# Substitutions in an antibody Fv against ribosomal protein bS6

The starting design was an antibody Fv, with a heavy chain (HC) and a light chain (LC), modelled against small ribosomal subunit protein bS6 from Candidatus Acidulodesulfobacterales.

Target: MTKGGILKNNIFSDINHNFPRKYETVIIINPDLDDSQYNQFIEKIKGIIVKENAEIISISDWGLRKLSYEIKKISKGRYVVIHFLAKSNVVAELERNLRNIEDCLRYQTVLFTNDLESSKEEAVNV

Starting design: VH: EVQLVESGGDLVKPGGSLKLSCAASGFTFSYYWMSWVRQTPDKRLEWVATISGLGRLTYYPDTVKGRFTISRDNAKNTLYLQMSSLKSEDTAMYYCTRLEIPINPKSSPGIYWGQGTSVTVSS VL: NIMMTQSPSSLAVSAGEKVTMNCKSSQSLLNENFKKNNLAWYQQKPGQSPKLLIYWGSTRASGVPDRFTGSGSGTDFTLTISSVQTEDLAVYYCHQDLKGHRYTFGGGTKLEIK

Modelled complex:
């Protein structure tokens, strides 16, 4: 068994490589942004996703939450969850942009299996 | 300010075809899902079609599936509804609508409505 | 499909009276992410397109007078007009968008002013 699945059945990987999938990105944002700065940050994220030819499914602001550990000496952060439909290369580009945004304290993207929530999700017709 | 202006409504015979347009302005069109909603003569409101921001996802109720096609041209900020195999029960005022992406609990999730374009299907 | 049922279908009252109209959904409209109900009320005056009055079940849209109140949760919702004005002549629709891509309207309640 190859660790990490880097050479997992080669041919099957090629067949499914560019199929769009649902992703979830959780972003922790600087809690000190005012409304204008926050809106500009959100618009920038929307722009990145759409520029990379990905569909925005939902953006959910979970509000200010206390962090388990400080990040850059900040003990609270604003949590935003984004669901989007994209090919895998979009994840790398989104995260590259997030890494370069000072007010983005943390980010994590996972494949969204669509098994827990019914709001706004739908099957891909492509 | 968000503006949605429909056009293309007309009188057509049963079995005919018609294409409606909706010109959008005042917002970044490709960010938003769009829909068509119709109001029949008895004043009932019926959802007709929904399309995702880039157009990859489309949804229809059974009453129009296979006969209507929603599409968009993001370069022209225009939403379309292609109607075919029209029936008398398709007679309605057709509204272009924009769906909101709620960012937080205080954001308005309301539908923005155009002014409508009238479609009449009769002999 | 989520079915929306409104009652009454019509009513007539004198200006200044309190009016209550109801909306029932075939399933819960609670949005799990926001912990609020995906229920809106629209007002359609004669010759106009629908206009948003209430969203999230109970939040008044900008510019909507205090006399309009939305309440209820889950599957049962109420629109109340505490003191009806002559300009409130309209059809009132409840609306759900829980899934965001398929949405439905109630059959409407026509309000007439004597």
């Amino acid at each position: 068994m190859t660790k990490g699945g880097i050479l997992k059945n080669n041919i099957f990987s090629d067949i499914n490589h560019n199929f769009p999938r649902k992703y979830e990105t959780v972003i922790i944002i600087n809690p000190d942004l005012d409304d204008s700065q926050y809106n500009q940050f959100i618009e920038k994220i929307k722009g990145i996703i759409v520029k990379e030819n990905a569909e925005i499914i939902s953006i959910s602001d979970w509000g200010l939450r206390k962090l388990s550990y400080e990040i850059k000496k900040i003990s609270k952060g604003r949590y935003v969850v984004i669901h989007f439909l994209a090919k895998s290369n979009v994840v790398a580009e989104l995260e590259r942009n997030l890494r370069n945004i000072e007010d983005c304290l943390r980010y994590q993207t996972v494949l969204f299996t669509n098994d827990l929530e019914s709001s706004k999700e739908e099957a891909v017709n492509v | 300010e968000v503006q949605l202006v429909e056009s293309g409504g007309d009188l057509v015979k049963p079995g005919g075809s018609l294409k409606l347009s909706c010109a959008a302005s005042g917002f970044t069109f490709s960010y938003y899902w769009m829909s068509w909603v119709r109001q029949t003569p008895d004043k009932r409101l019926e959802w007709v079609a929904t399309i995702s921001g880039l157009g990859r996802l489309t949804y229809y109720p059974d009453t129009v599936k296979g006969r209507f096609t929603i599409s968009r041209d993001n370069a022209k900020n225009t939403l379309y509804l292609q109607m075919s195999s029209l029936k008398s029960e398709d007679t309605a005022m057709y509204y272009c609508t924009r769906l909101e992406i709620p960012i937080n609990p205080k954001s308005s999730p309301g539908i923005y409505w155009g002014q409508g374009t009238s479609v009449t299907v009769s002999s | 499909n989520i079915m929306m049922t409104q009652s009454p279908s019509s009513l007539a009252v004198s200006a200044g009276e309190k009016v209550t109209m109801n909306c029932k959904s075939s399933q819960s409209l609670l949005n799990e992410n926001f912990k609020k109900n995906n229920l809106a009320w629209y007002q359609q005056k004669p010759g106009q397109s629908p206009k948003l009055l209430i969203y999230w079940g109970s939040t008044r849209a900008s510019g909507v007078p205090d006399r309009f109140t939305g309440s209820g949760s889950g599957t049962d919702f109420t629109l109340t007009i505490s003191s009806v004005q002559t300009e409130d002549l309209a059809v009132y629709y409840c609306h759900q968008d829980l899934k965001g891509h398929r949405y439905t309207f109630g059959g409407g309640t026509k309000l007439e002013i004597k």

Every structure and every effect on binding described here was computed by a predictive model, not measured. Numbering runs sequentially along each chain, and residues without an HC or LC label belong to the target.

The second HC loop gathered around target E55, hydrogen bonding to it through HC S52 and the backbone of HC residues 53 to 56. HC W33 bonded to the backbone of I56, while HC Y31 rested on a target helix. The LC added contacts with S60 and S118.

## Trial 1: HC L54Y, HC T58V and LC L98M

HC L54 lay against N53, A54 and E55, HC T58 grazed N125, and LC L98 had no lasting contact. The predicted verdict on these substitutions was greatly reduced binding, so the starting design remained the parent sequence, the best so far and the basis for the next trial.

The tyrosine reached V50, but the pose shifted and HC Y31 left K46. The larger ring may have displaced the antibody, although its effect was not isolated.

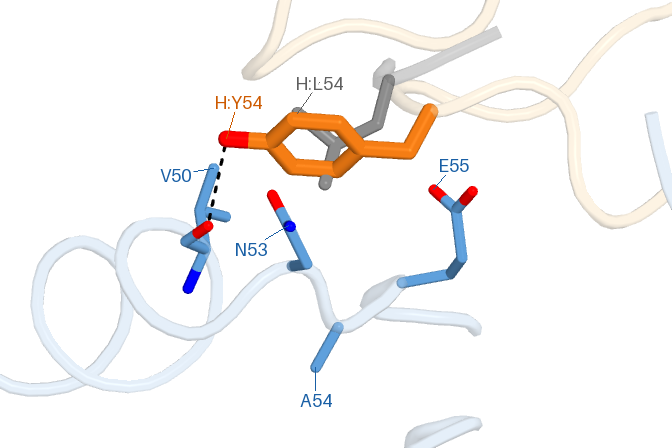
HC L54Y beside target V50, N53, A54 and E55, with the old side chain gray, the new one orange and the target residues blue. In every panel, a dashed line is a polar contact in that particular model; the text follows the consensus of the predictions, so the two can differ.

## Trial 2: HC S30N and HC Y31F

HC S30 brushed V50, and HC Y31 covered K46, G47 and V50. Built from the parent sequence, this variant was predicted to be the stronger binder, and both substitutions were carried forward.

The new residues kept the same partners. Glycine, valine and the stem of a lysine offer a largely nonpolar surface, which may suit a ring without a hydroxyl, though the asparagine could also have contributed.

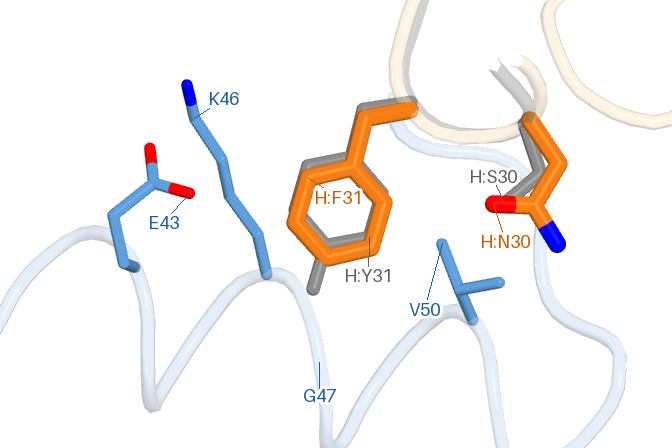
HC Y31F and HC S30N near target K46, G47 and V50.

## Trial 3: HC G53P and HC I103L

The backbone of HC G53 bonded to E55, while HC I103 touched I59 and paired its backbone with that of D61. On this prediction, the substitutions would make binding much weaker.

No reliable pose emerged. Proline lacks an amide hydrogen and restricts the backbone, so it plausibly disrupted the loop around E55.

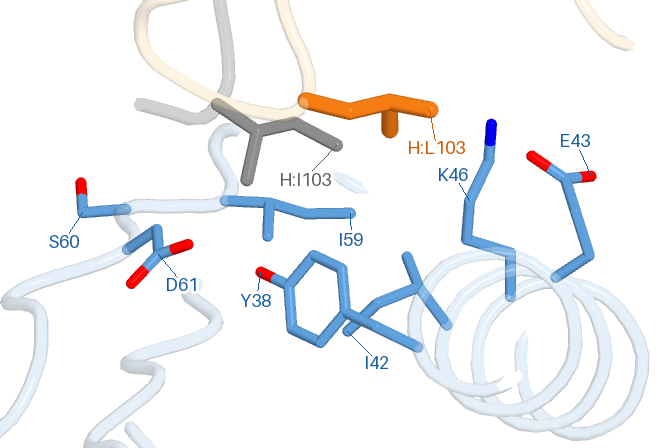
HC I103L near target I59, S60 and D61.

## Trial 4: HC F31Y and LC H101P

HC F31 sat on K46, G47 and V50, whereas LC H101 had no consistent target partner. The computed verdict was reduced binding.

The pose moved, and the restored tyrosine missed K46. This agreed with a preference for phenylalanine, although the proline might have acted indirectly by reshaping its loop.

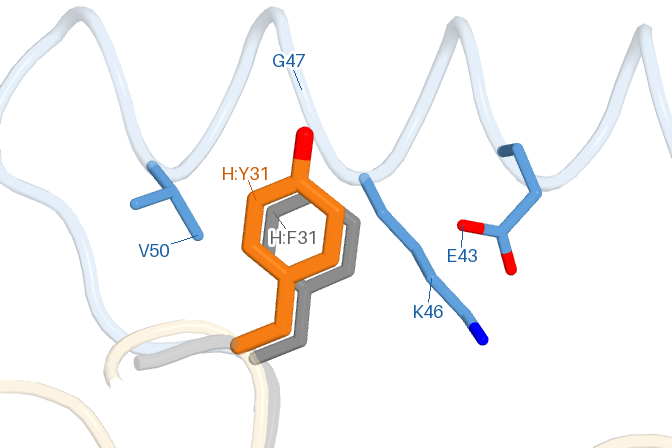
HC F31Y beside target K46, G47 and V50.

## Trial 5: HC F31L and HC G55I

HC F31 covered the same helical patch, and HC G55 lightly touched E55. The resulting variant was predicted to be a far weaker binder than the parent sequence.

Its placement was too uncertain to reveal contacts. Losing the flat ring or forcing a branched side chain into a glycine turn could each have been costly.

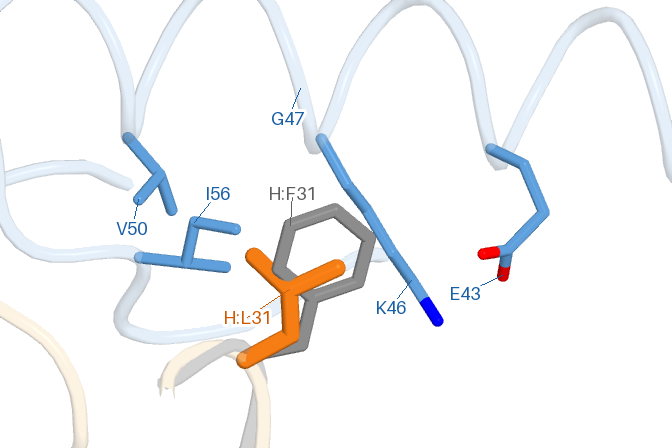
HC F31L near target K46, G47 and V50, with the variant laid onto the earlier design's pose.

## Trial 6: HC F31V and HC I101V

HC F31 spanned K46, G47 and V50, while HC I101 only skimmed I57. Shortening both to valine was predicted to make binding weaker.

HC V31 no longer reached G47, and HC V101 made no stable contact. A valine was probably too small to cover the hollow that glycine leaves on a helix.

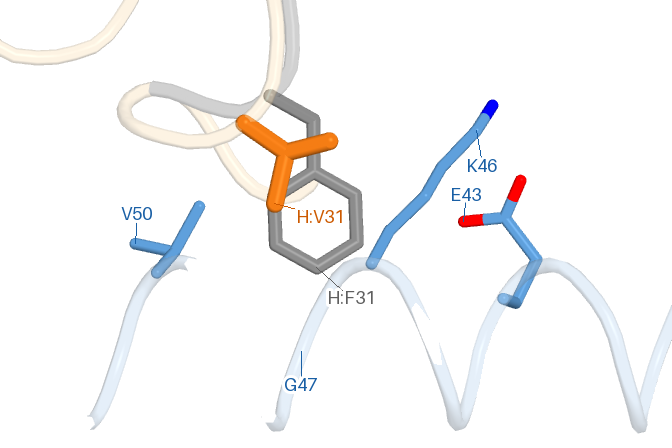
HC F31V beside target K46, G47 and V50.

## Trial 7: HC Y59F and HC I103M

HC Y59 leaned on E122, and HC I103 on I59 and D61. The modelled verdict was essentially unchanged binding, and neither substitution was kept.

Phenylalanine retained E122. Methionine preserved the backbone bond to D61 and extended to Y38 and I42, so additional contacts did not guarantee a gain.

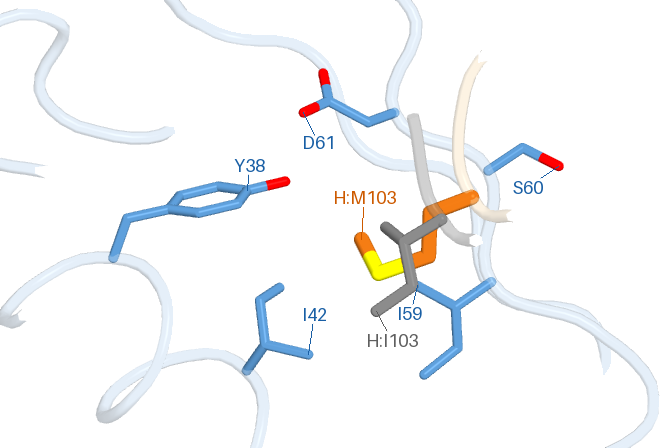
HC I103M among target Y38, I42, I59 and D61.

## Trial 8: HC G53R, HC L54I and LC R102W

HC G53 and HC L54 held E55 through their backbones, the leucine also touching N53 and A54. LC R102 had no regular partner. Toward the target, this variant was predicted to be much the weaker binder.

The arginine bonded to the I56 backbone and the tryptophan met K120, but the isoleucine lost N53 and HC F31 lost K46. Crowding in the E55 loop may have disturbed the neighboring helix contact.

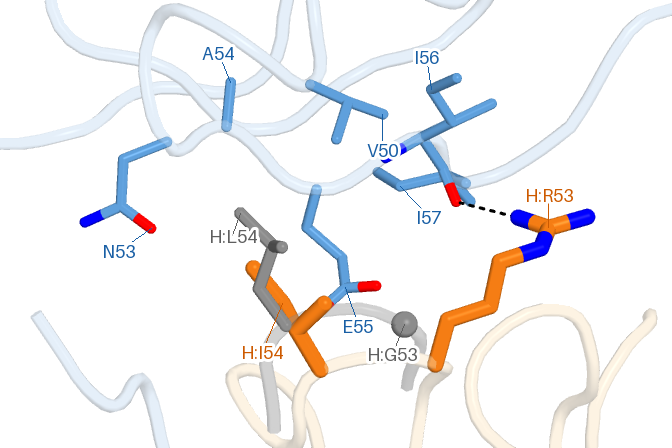
HC L54I and HC G53R near target N53, A54, E55 and I56.

## Trial 9: HC S52A and HC P102F

HC S52 hydrogen bonded to E55, and HC P102 scarcely reached I59. On this prediction, the pair would make binding stronger, and both entered the parent sequence.

Alanine gave up the hydrogen bond but stayed against E55. Phenylalanine settled against Y38, I42, I59 and D61, and the second HC loop gained backbone bonds to N125. Filling the largely hydrophobic patch between helix and strand was a likely benefit, though neither substitution was tested alone.

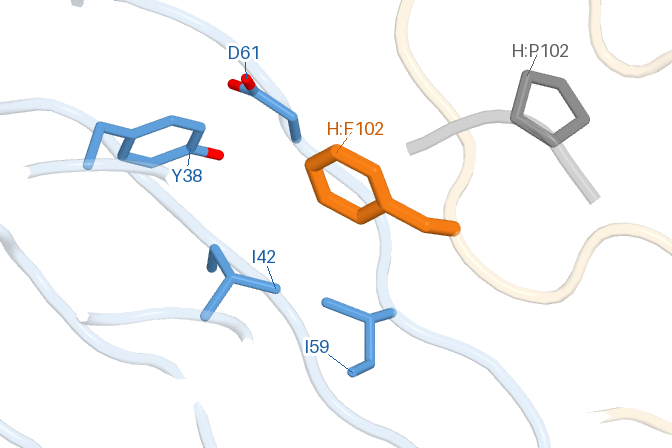
HC P102F among target Y38, I42, I59 and D61, with the old binder laid onto the new pose.

## Trial 10: HC Y32M, HC G53M and LC F34K

HC Y32 grazed K46, HC G53 bonded to E55, and LC F34 lay against D61 and W62. The predicted verdict was sharply reduced binding.

HC M53 kept its bond and touched I56, but HC M32 and LC K34 had no persistent contacts, and HC F31 lost G47. Removing the aromatic partner of W62 and replacing the glycine were both plausible causes.

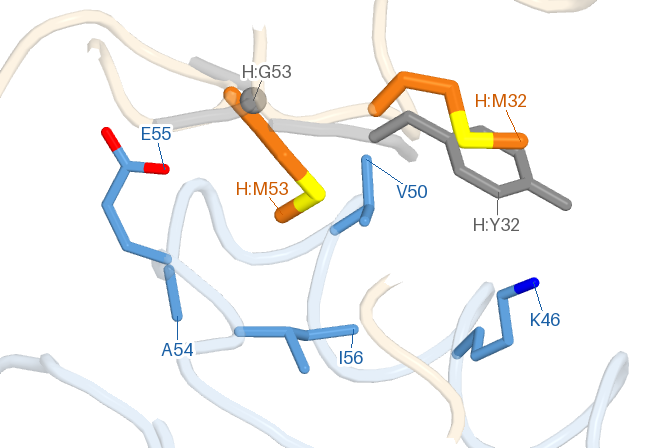
HC G53M and HC Y32M near target K46, E55 and I56.

## Trial 11: HC T58P and HC Y59F

HC T58 shared a backbone bond with A123, while HC Y59 touched E121 and hydrogen bonded to E122. The variant was predicted to be neither clearly stronger nor weaker, so the parent sequence stood.

The pose shifted, proline lost A123, and phenylalanine met D14. Some backbone bonds to E55 disappeared as HC N104 gained a bond to D61, so gains may have offset losses.

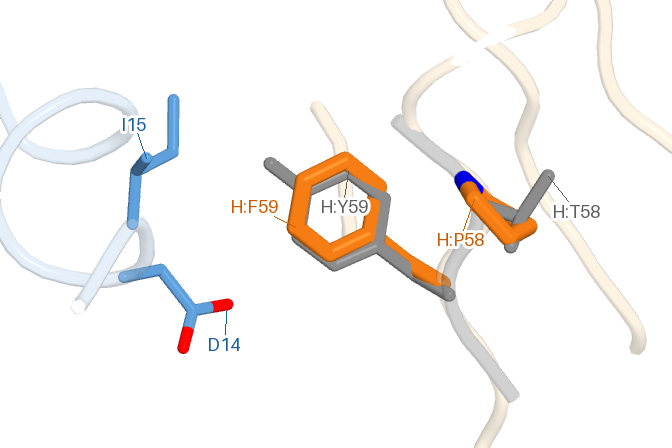
HC Y59F and HC T58P with target D14 and I15, the old binder laid onto the new pose.

## Trial 12: HC F31L, HC L54F and LC F34K

HC F31 covered K46, G47 and V50, HC L54 touched N53 and E55, and LC F34 met D61 and W62. Together, the substitutions were expected to make binding far weaker.

There was no dependable pose to explain why. Each position had figured in an earlier setback, but always alongside other changes.

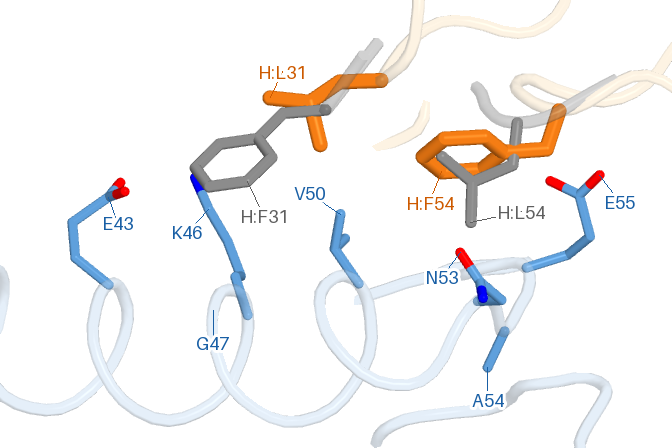
HC L54F and HC F31L near target K46, V50, N53 and E55.

## Trial 13: HC T58I, HC I101V and HC S107R

HC T58 bonded to the A123 backbone, HC I101 touched I56 and paired with the I59 backbone, and HC S107 lacked a steady partner. The computed verdict was improved binding, and all three were carried forward.

Valine preserved its predecessor's contacts, while isoleucine merely brushed E122. Arginine hydrogen bonded to N39, HC E100 formed a salt bridge with K46, and HC F31 reached E43. This broader hold on the helix probably outweighed the lost A123 bond and a lost salt bridge between LC R102 and E121. HC I101V had also appeared in trial 6, so it could not be called favorable in itself.

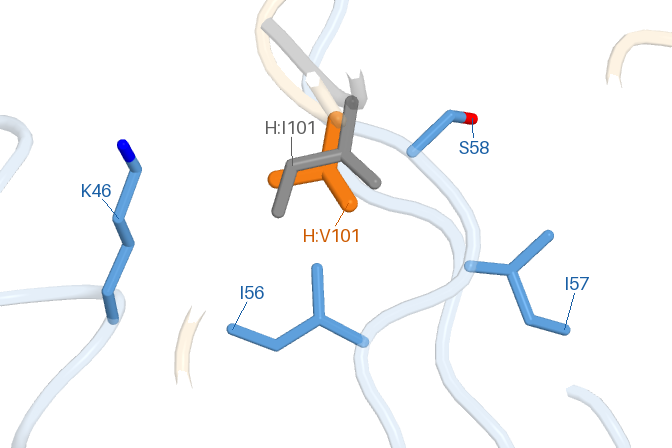
HC I101V near target K46, I56, I57 and S58.

## Trial 14: HC N30Y, HC I58K and HC V101M

HC N30 and HC I58 made glancing contacts with V50 and E122, respectively, and HC V101 rested on I56. Built from the new parent sequence, this variant was predicted to be the weaker binder.

Tyrosine pressed against V50 and lysine stayed peripheral. Methionine kept the backbone bond but lost I56, while the K46 salt bridge and the contact of HC F102 with I42 disappeared. The longer side chain may have unsettled the third HC loop.

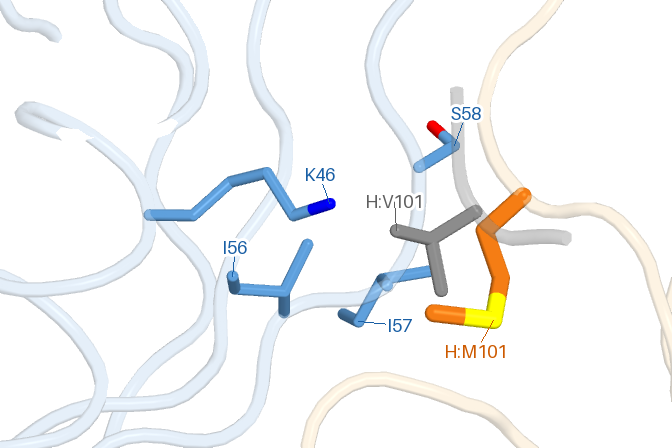
HC V101M near target K46, I56, I57 and S58.

## The best design and what the target favors

The trial 13 design was best overall, with far better predicted binding than the start and a confidently modelled interface. It carried S30N, Y31F, S52A, T58I, I101V, P102F and S107R, all in the HC.

Final design: VH: EVQLVESGGDLVKPGGSLKLSCAASGFTFNFYWMSWVRQTPDKRLEWVATIAGLGRLIYYPDTVKGRFTISRDNAKNTLYLQMSSLKSEDTAMYYCTRLEVFINPKRSPGIYWGQGTSVTVSS VL: NIMMTQSPSSLAVSAGEKVTMNCKSSQSLLNENFKKNNLAWYQQKPGQSPKLLIYWGSTRASGVPDRFTGSGSGTDFTLTISSVQTEDLAVYYCHQDLKGHRYTFGGGTKLEIK

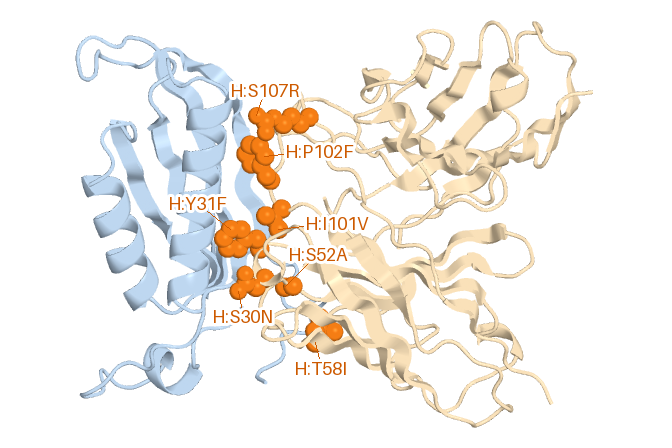
The whole final complex, with the target pale blue, the binder pale orange and the side chains that differ from the start as orange spheres.

The predictions favored phenylalanine at HC 31 over G47 and V50, and at HC 102 against Y38, I42 and I59, with an aromatic LC 34 beside W62. Along the target's strands, they favored backbone bonds from HC 53 to 56 to E55, from HC 101 to I59, and from HC 103 to I59 and D61, supported by HC W33 at I56. Long charged side chains completed the hold on the helix, with glutamate at HC 100 facing K46 and arginine at HC 107 reaching N39.

The predictions argued against replacing the glycines at HC 53 and 55 or the leucine at HC 54, and against aliphatic residues at HC 31, methionine at HC 101 and lysine at LC 34. Because substitutions always came in groups, each of these preferences remained an inference.